Scientist: I have two sequences to work from. The target is the exosome complex component RRP46 from Sauria, part of the cell's RNA-processing exosome: METEQKRFDSGDLPALRRILCEQGLLSRPDGSASWMQGDTSVLVGVYGPTEVKVSKEIYDKATLEVLLRPKVGLPGVYERSREQMIKKTCEAVVLGTLHPRSSITVVLQVVTDAGSLLASCLNATCVGLMDAGLPMKSLFCGVTCALDADGNITLDPTAKQEKEAQSILTFAIDSTEKKVLMSSTKGTCSVEQLQKCIAASQLASDAIFQFYRDSAHRKYSKW
The binder is a 63-residue minibinder, and this is its starting design: SRTDEIKEFFKENFADLEITELPNGSLLIFGGSDEDDSVKFGVDKDDIVYFSDNKEELEKALK

This is the structural model for those sequences.
Amino acid sequence: METEQKRFDSGDLPALRRILCEQGLLSRPDGSASWMQGDTSVLVGVYGPTEVKVSKEIYDKATLEVLLRPKVGLPGVYERSREQMIKKTCEAVVLGTLHPRSSITVVLQVVTDAGSLLASCLNATCVGLMDAGLPMKSLFCGVTCALDADGNITLDPTAKQEKEAQSILTFAIDSTEKKVLMSSTKGTCSVEQLQKCIAASQLASDAIFQFYRDSAHRKYSKW
Amino acid sequence: SRTDEIKEFFKENFADLEITELPNGSLLIFGGSDEDDSVKFGVDKDDIVYFSDNKEELEKALK
Repeated sequence: METEQKRFDSGDLPALRRILCEQGLLSRPDGSASWMQGDTSVLVGVYGPTEVKVSKEIYDKATLEVLLRPKVGLPGVYERSREQMIKKTCEAVVLGTLHPRSSITVVLQVVTDAGSLLASCLNATCVGLMDAGLPMKSLFCGVTCALDADGNITLDPTAKQEKEAQSILTFAIDSTEKKVLMSSTKGTCSVEQLQKCIAASQLASDAIFQFYRDSAHRKYSKW
Repeated sequence: SRTDEIKEFFKENFADLEITELPNGSLLIFGGSDEDDSVKFGVDKDDIVYFSDNKEELEKALK
């Protein structure tokens, strides 16, 4: 078995579990990535731009679709909701006007859900889009915060930490202005707690964006 | 003011928000390019944040 892999191991990022990423591991999609964040693992395939059905054609830009496949079974309401969240994030950054009357499809396969799944899906998607060579006006990443009853914030929570949390907040953050492009929230918090979670997430996003740059540099540079 | 500071926080950190102040001092906050699929926040007068995809549920929670 060939085990030589072009992956980047982030080591210990501040406040984040260990990140491992491999690009270009699938032959059929135009871009692909495997993203591991702690024990959470997601595989992404990006297809397109390709010919779109006339009924779904958008005259001046690409049609973007996201399909999220759970580890077991068929997609349910949870997956459909997350597909829309990921789609909206991608639409905010992908330059779809460069591919009018075409289709771009992102297929995500959950391999292991050990917490921060939506954030991991967002990170995998961004790497998959980059691997597919799609033009984007900025990059994005996902960060999840767990907030406990005492107001303590845990970044990149495990599944156990999410289950015990008072609130779970996931943000999609753009690389250029560090603005929140999309958020998904369960539970309640104060404005002060929300402010702290966003600030912590924006700081953590710097580490993720640096990981993207280091991973791309290793893949495309000579040694 | 406190309300102005909260409004500025949301405008500064979120893309494409619309903020409506209610008569009782609560805030309705909508985000996103297509209105219905975006971040939806309610901030009551005690600075508690409520989250819902349903505007009517947020208005009810904000009283």
Where do the two meet?

Colleague: On the target, mostly along a helix that presents V191, L194, Q195, I198 and Q202, beside a strand running from K178 to T185 and the loop G187 to S190. K88, on another helix, lies at the edge. On the binder, I6, F9 and F10 of helix 1 pack against the target's helix, with N13, F14 and A15 following at the helix end. N13 and A15 pair with V180 through their backbones. Strand 4 brings D47, I48, V49 and F51 to V191 and the nearby loop, while V39 reaches M182 and S183. All of this, like every binding effect we discuss, comes from computer models and not from experiment.

Scientist: Take the first variant: F to Y at position 14, in the loop after helix 1, and F to I at position 51, on strand 4. Can this pair be regarded as beneficial for engagement of the target?

Colleague: No, it is predicted to be detrimental, so the starting design remains the running best. Y14 still packs on V180 and I198, as F14 does. I51 keeps T185 but loses C189, and F9 and F41 both lose L194. The smaller, non-aromatic I51 may fill its spot less well, though the two replacements can't be separated.

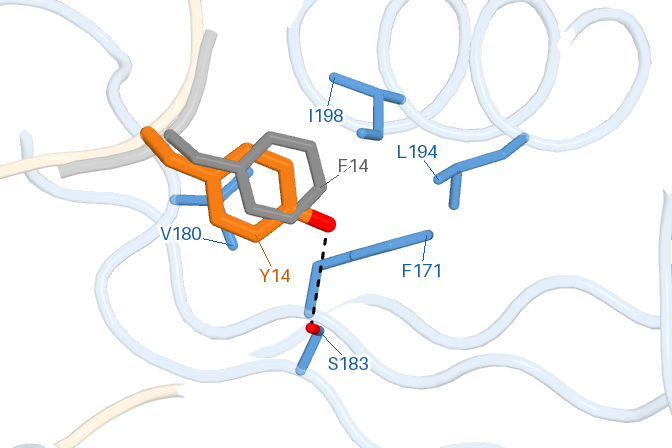
F to Y at position 14, near the target's F171, V180, S183, L194 and I198; the old side chain is gray, the new one orange and the target's residues blue. The close-ups each come from a single predicted structure, whose polar contacts are dashed; the discussion ignores those that don't recur across predictions.

Scientist: Same two positions, different residues: F to D at 14 and F to Y at 51. Would that help or hurt the interaction with the target?

Colleague: Hurt, and by a large margin in the predictions. The starting design stays. The model no longer places the binder reliably, so there are no new contacts to read. F14 sits against V180 and I198, both greasy, and a charged D there is a likely problem. What Y51 contributes is unclear.

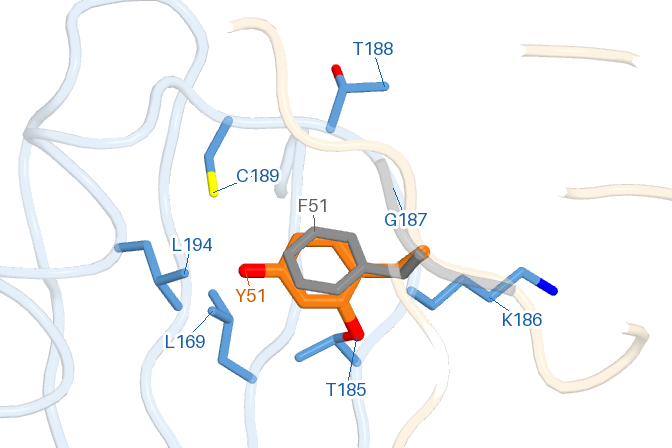
F to Y at position 51, near the target's L169, T185, K186, G187, T188, C189 and L194.

Scientist: Now helix 1, with F to M at position 9 and F to Y at position 10. Which better describes this variant: a stronger binder than the running best, or a weaker one?

Colleague: A much weaker one, as modelled, and it is not kept. F9 covers L194, Q195 and I198, and F10 also rests on L194. With both changed, the binding pose is no longer dependable. Losing an aromatic ring at 9 and adding a polar hydroxyl at 10 could each disturb this oily contact.

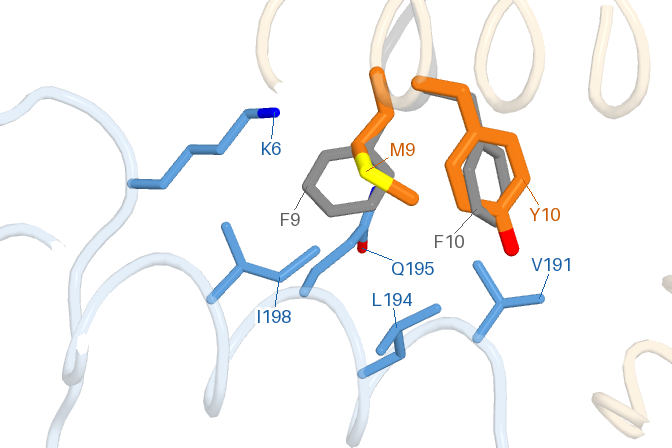
F to M at position 9 and F to Y at position 10, near the target's K6, V191, L194, Q195 and I198.

Scientist: Next, V to Q at position 39, in a loop facing M182 and S183, and I to M at position 48, on strand 4 beside S190. How does this variant alter the way the binder recognises the target?

Colleague: Recognition improves in the predictions, so Q39 and M48 are both carried forward. V39 could only pack on its neighbours. Q39 hydrogen-bonds to S183, including its backbone, and still packs there, though it gives up M182. M48 keeps S190 and adds C189. A polar side chain plausibly suits the serine better than valine does, but M48 may share the credit.

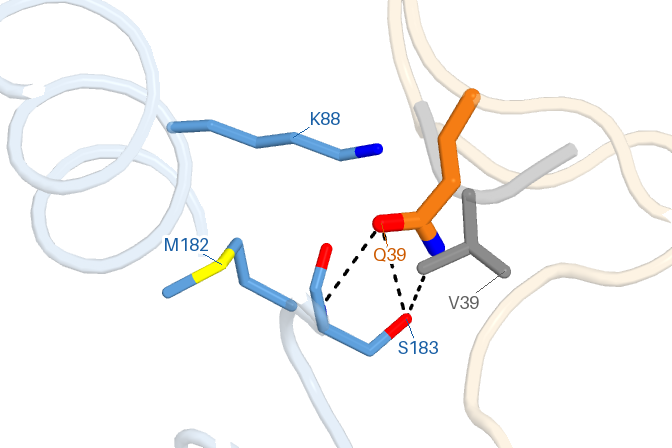
V to Q at position 39, near the target's K88, M182 and S183.

Scientist: On that new background, can A to I at position 15 and V to L at position 43 be regarded as beneficial?

Colleague: No, the pair is predicted to be strongly detrimental, and the running best is unchanged. I15 keeps A15's backbone pairing with V180 and even gains packing on K179 and L181. L43 still touches V191, as V43 does. But Q39 loses all its contacts with S183. The extra bulk at 15 may push the neighbourhood out of place, though L43 could be involved too.

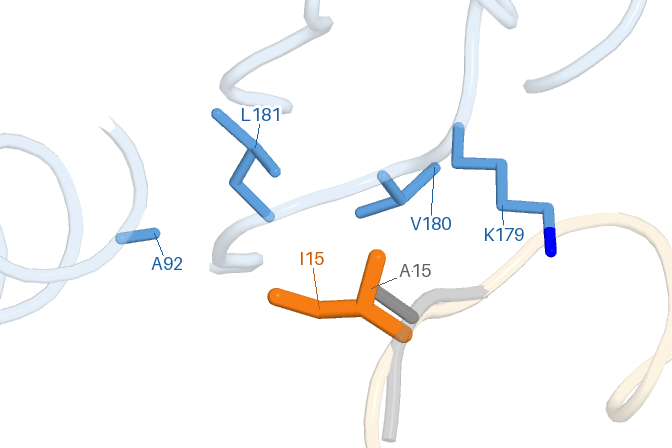
A to I at position 15, near the target's A92, K179, V180 and L181.

Scientist: Would F to Y at position 10 together with V to I at position 49 help or hurt? F10 packs on L194, and V49 sits mid-interface on strand 4.

Colleague: Hurt, badly, by the model's reckoning, so neither is kept. V49 pairs with C189 through its backbone and packs on C189, V191 and L194. In the variant, no trustworthy pose remains to compare. Both replacements are mild on paper, and the contacts don't show which one does the harm.

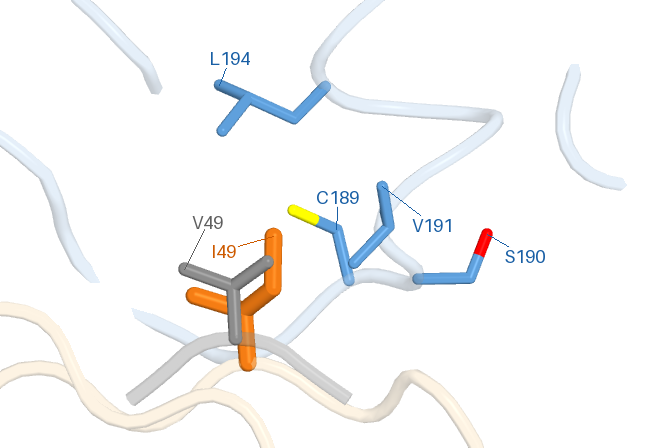
V to I at position 49, near the target's C189, S190, V191 and L194.

Scientist: A single replacement this time: G to Q at position 31, on strand 2, where the glycine only grazes K88. Is the result a stronger binder than the running best, or a weaker one?

Colleague: A stronger one, as predicted, and Q31 is carried forward. Its side chain hydrogen-bonds to the backbone of V180, something glycine, with no side chain, cannot do. There is a price: Q39 loses its bond to the S183 side chain, and F51 loses C189. Since nothing else is changed, the predicted gain belongs to Q31.

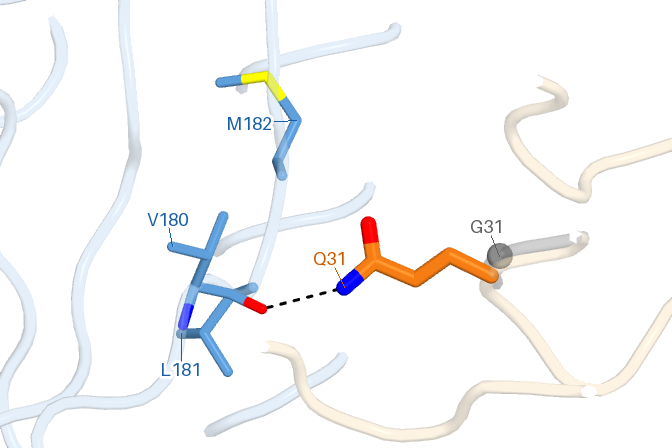
G to Q at position 31, near the target's V180, L181 and M182.

Scientist: How do F to N at position 9 and V to E at position 49 alter recognition of the target?

Colleague: Recognition worsens greatly in the predictions, and the running best stands. N9 hydrogen-bonds to Q195 but no longer packs on L194 or I198. E49 loses V49's backbone pairing and its packing, merely brushing T188 and C189, and the whole binder shifts. Polar and charged groups are probably poor substitutes in such a greasy patch.

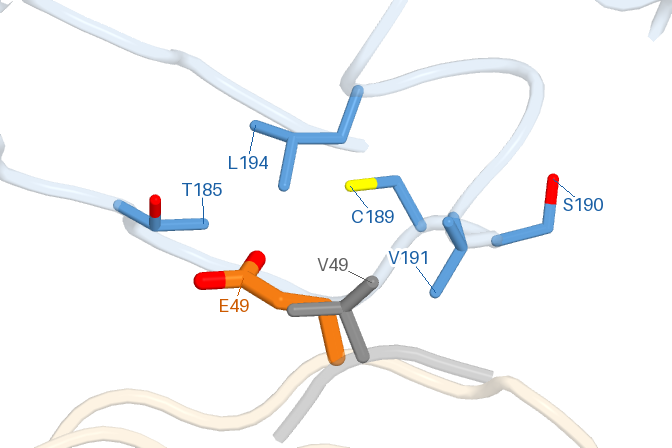
V to E at position 49, near the target's T185, C189, S190, V191 and L194.

Scientist: What about F to L at position 14 with Q to V at position 31? Is that beneficial?

Colleague: No, the prediction is clearly detrimental, and Q31 and F14 both stay. L14 holds V180 but loses I198, while V31 gives up the hydrogen bond to V180's backbone. F9 also loses L194. A few contacts appear elsewhere, such as A15 on L181, without rescuing the variant. Valine's side chain cannot hydrogen-bond, which probably matters here, alongside the loss of the ring at 14.

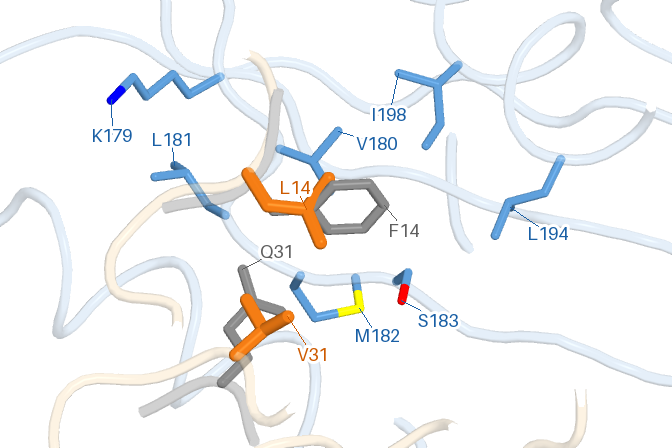
F to L at position 14 and Q to V at position 31, near the target's K179, V180, L181, M182, S183, L194 and I198.

Scientist: Two strand positions with no steady contact to the target: T to I at 20 and F to I at 41. Do they help or hurt?

Colleague: Help, according to the predictions, so I20 and I41 are both carried forward. I20 still touches nothing on the target, and I41 only skims S183. The changes appear around them: Q31's backbone now hydrogen-bonds to K88, S38 packs on K88, and Q39 moves onto S184. In exchange, Q39 loses M182 and its bond to S183's backbone, and V43 loses its packing on V191. The effect looks indirect, and the contacts don't fully explain it.

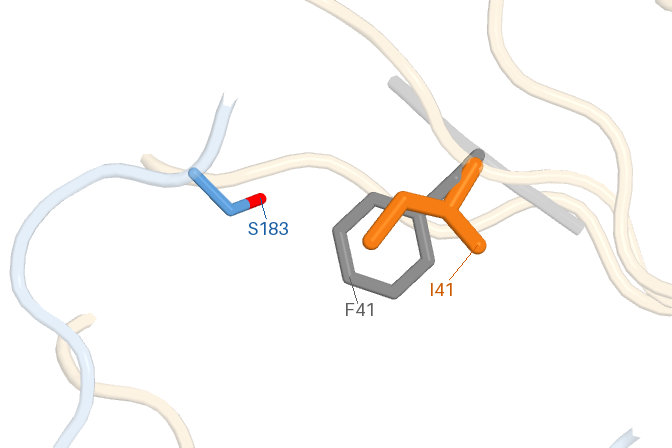
F to I at position 41, near the target's S183.

Scientist: N to D at position 13, at the end of helix 1, and V to I at position 49. A stronger binder or a weaker one?

Colleague: A weaker one, by prediction, so it is set aside. Yet the listed contacts are identical. D13 keeps the backbone pairing with V180, the packing on I198 and the hydrogen bond to Q202, and I49 repeats everything V49 does with T188 through L194. The contacts therefore don't explain the drop.

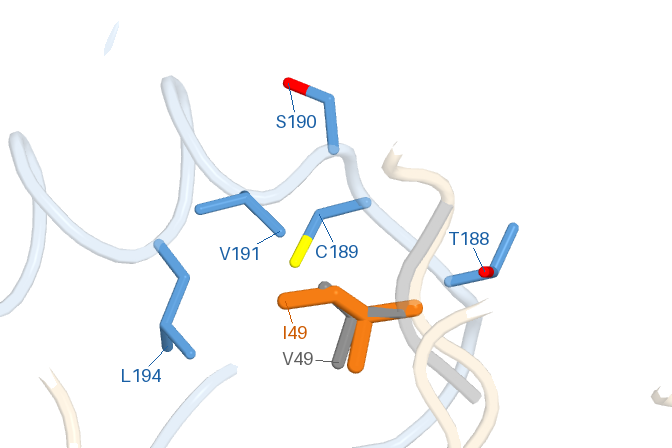
V to I at position 49, near the target's T188, C189, S190, V191 and L194.

Scientist: How do F to N at position 14 and V to R at position 43, which now only grazes V191, alter recognition?

Colleague: Recognition is predicted to worsen severely, and the running best holds. No dependable pose survives, so nothing can be said of new contacts. N14 puts a polar group where F14 packs on V180 and I198, a likely mismatch. R43 adds bulk and charge near V191, so it may contribute.

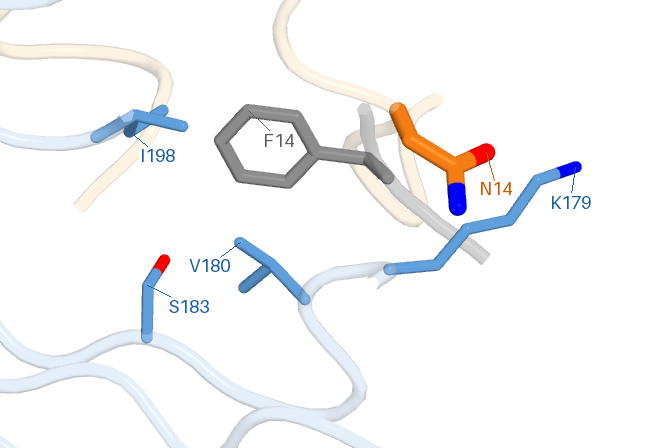
F to N at position 14, with the variant laid onto the earlier design's pose, near the target's K179, V180, S183 and I198.

Scientist: Can S to A at position 26 and E to D at position 35 be regarded as beneficial? Neither residue touches the target steadily.

Colleague: No, they are inconsequential in the predictions, and the running best is kept. A26 and D35 make no steady contact either. Both changes are small, and D35 keeps the negative charge of E35, which fits the lack of effect.

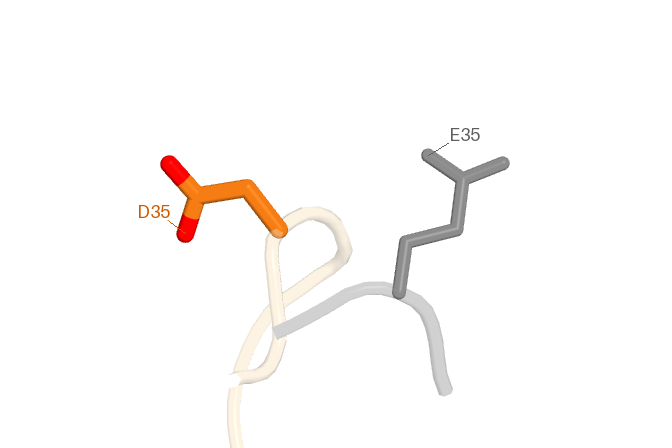
E to D at position 35, with the old binder laid onto the new pose; no target residue is close enough to be drawn.

Scientist: Would K to R at position 11, on helix 1, and L to I at position 28, on strand 2, help or hurt?

Colleague: Neither, really, as far as the model can tell, so they aren't adopted. R11 keeps the positive charge and grazes K179 just as K11 does, and I28, like L28, has no steady contact. F9 loses L194 and M48 loses C189, yet the predicted binding hardly moves.

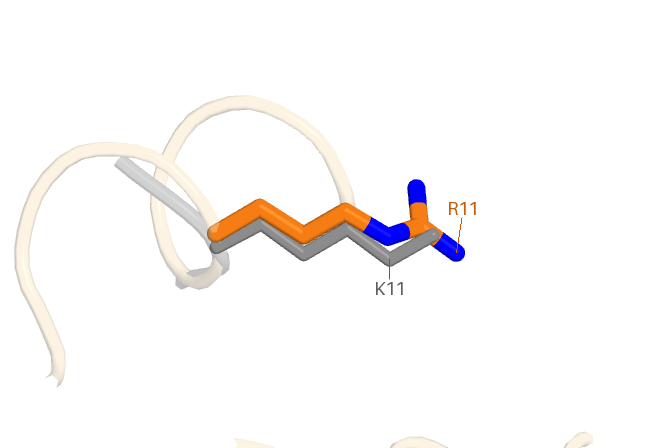
K to R at position 11; no target residue is close enough to be drawn.

Scientist: And N to W at position 13 with Q to H at position 39: stronger or weaker than the running best?

Colleague: Weaker, the predictions say, and the running best stays. W13 keeps the backbone pairing with V180 and gains packing on Q195 and A199, but loses N13's hydrogen bond to Q202. H39 trades S184 and the backbone of T185 for K88 and M182. Extra aromatic surface doesn't seem to repay the lost polar contacts, though the two can't be judged separately.

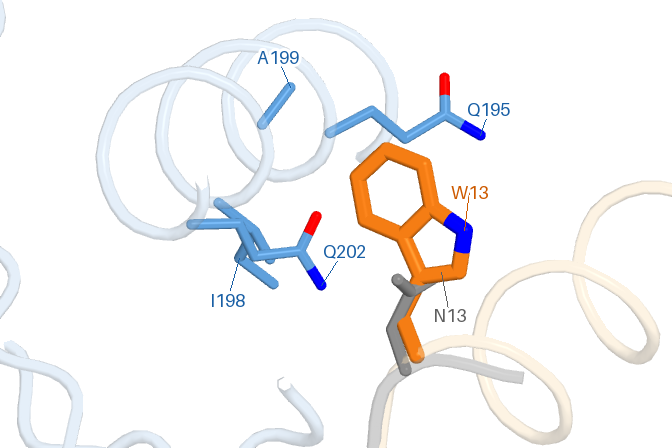
N to W at position 13, near the target's Q195, I198, A199 and Q202.

Scientist: So which design comes out on top?

Colleague: The one carrying I20, Q31, Q39, I41 and M48, predicted to be far better than the start: SRTDEIKEFFKENFADLEIIELPNGSLLIFQGSDEDDSQKIGVDKDDMVYFSDNKEELEKALK

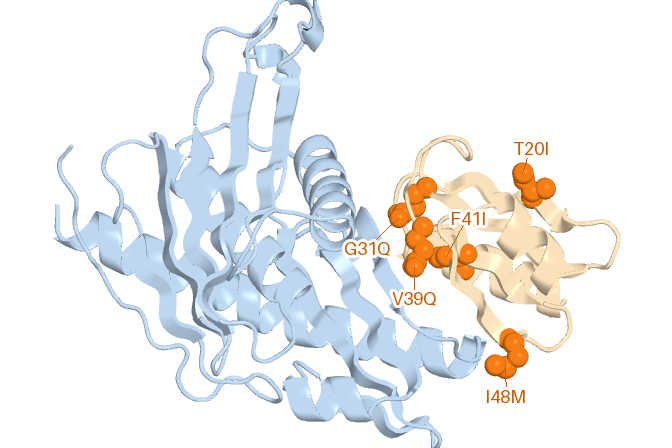
The whole final complex, with the target in pale blue, the binder in pale orange and the side chains that differ from the start as orange spheres.

Scientist: What does this target want from a binder, then?

Colleague: The predictions favor a greasy core with polar contacts at its edge. For the core, keep aromatic F at 9, 10 and 14 against L194, I198 and V180. Every replacement tried there does worse, and the polar or charged ones at 9 and 14 do far worse, always with a partner change. Keep V at 49: E fares very badly, and even I appears only in losing pairs. F at 51 also looks best left alone.

At the edge, Q31 has the clearest support, for its bond to V180's backbone. Q39 suits the polar stretch from S183 to T185 better than V or H, as far as paired changes can show. N13 is worth keeping for Q202, though D keeps that contact and still does worse. At 15, stay small. M48, I20 and I41 come with the winning pairs, so their individual worth is open.

Avoid charge in the greasy patch and bulk beside the V180 pairing. Mild changes at 11, 26, 28 and 35, away from firm contacts, seem to cost little and gain little.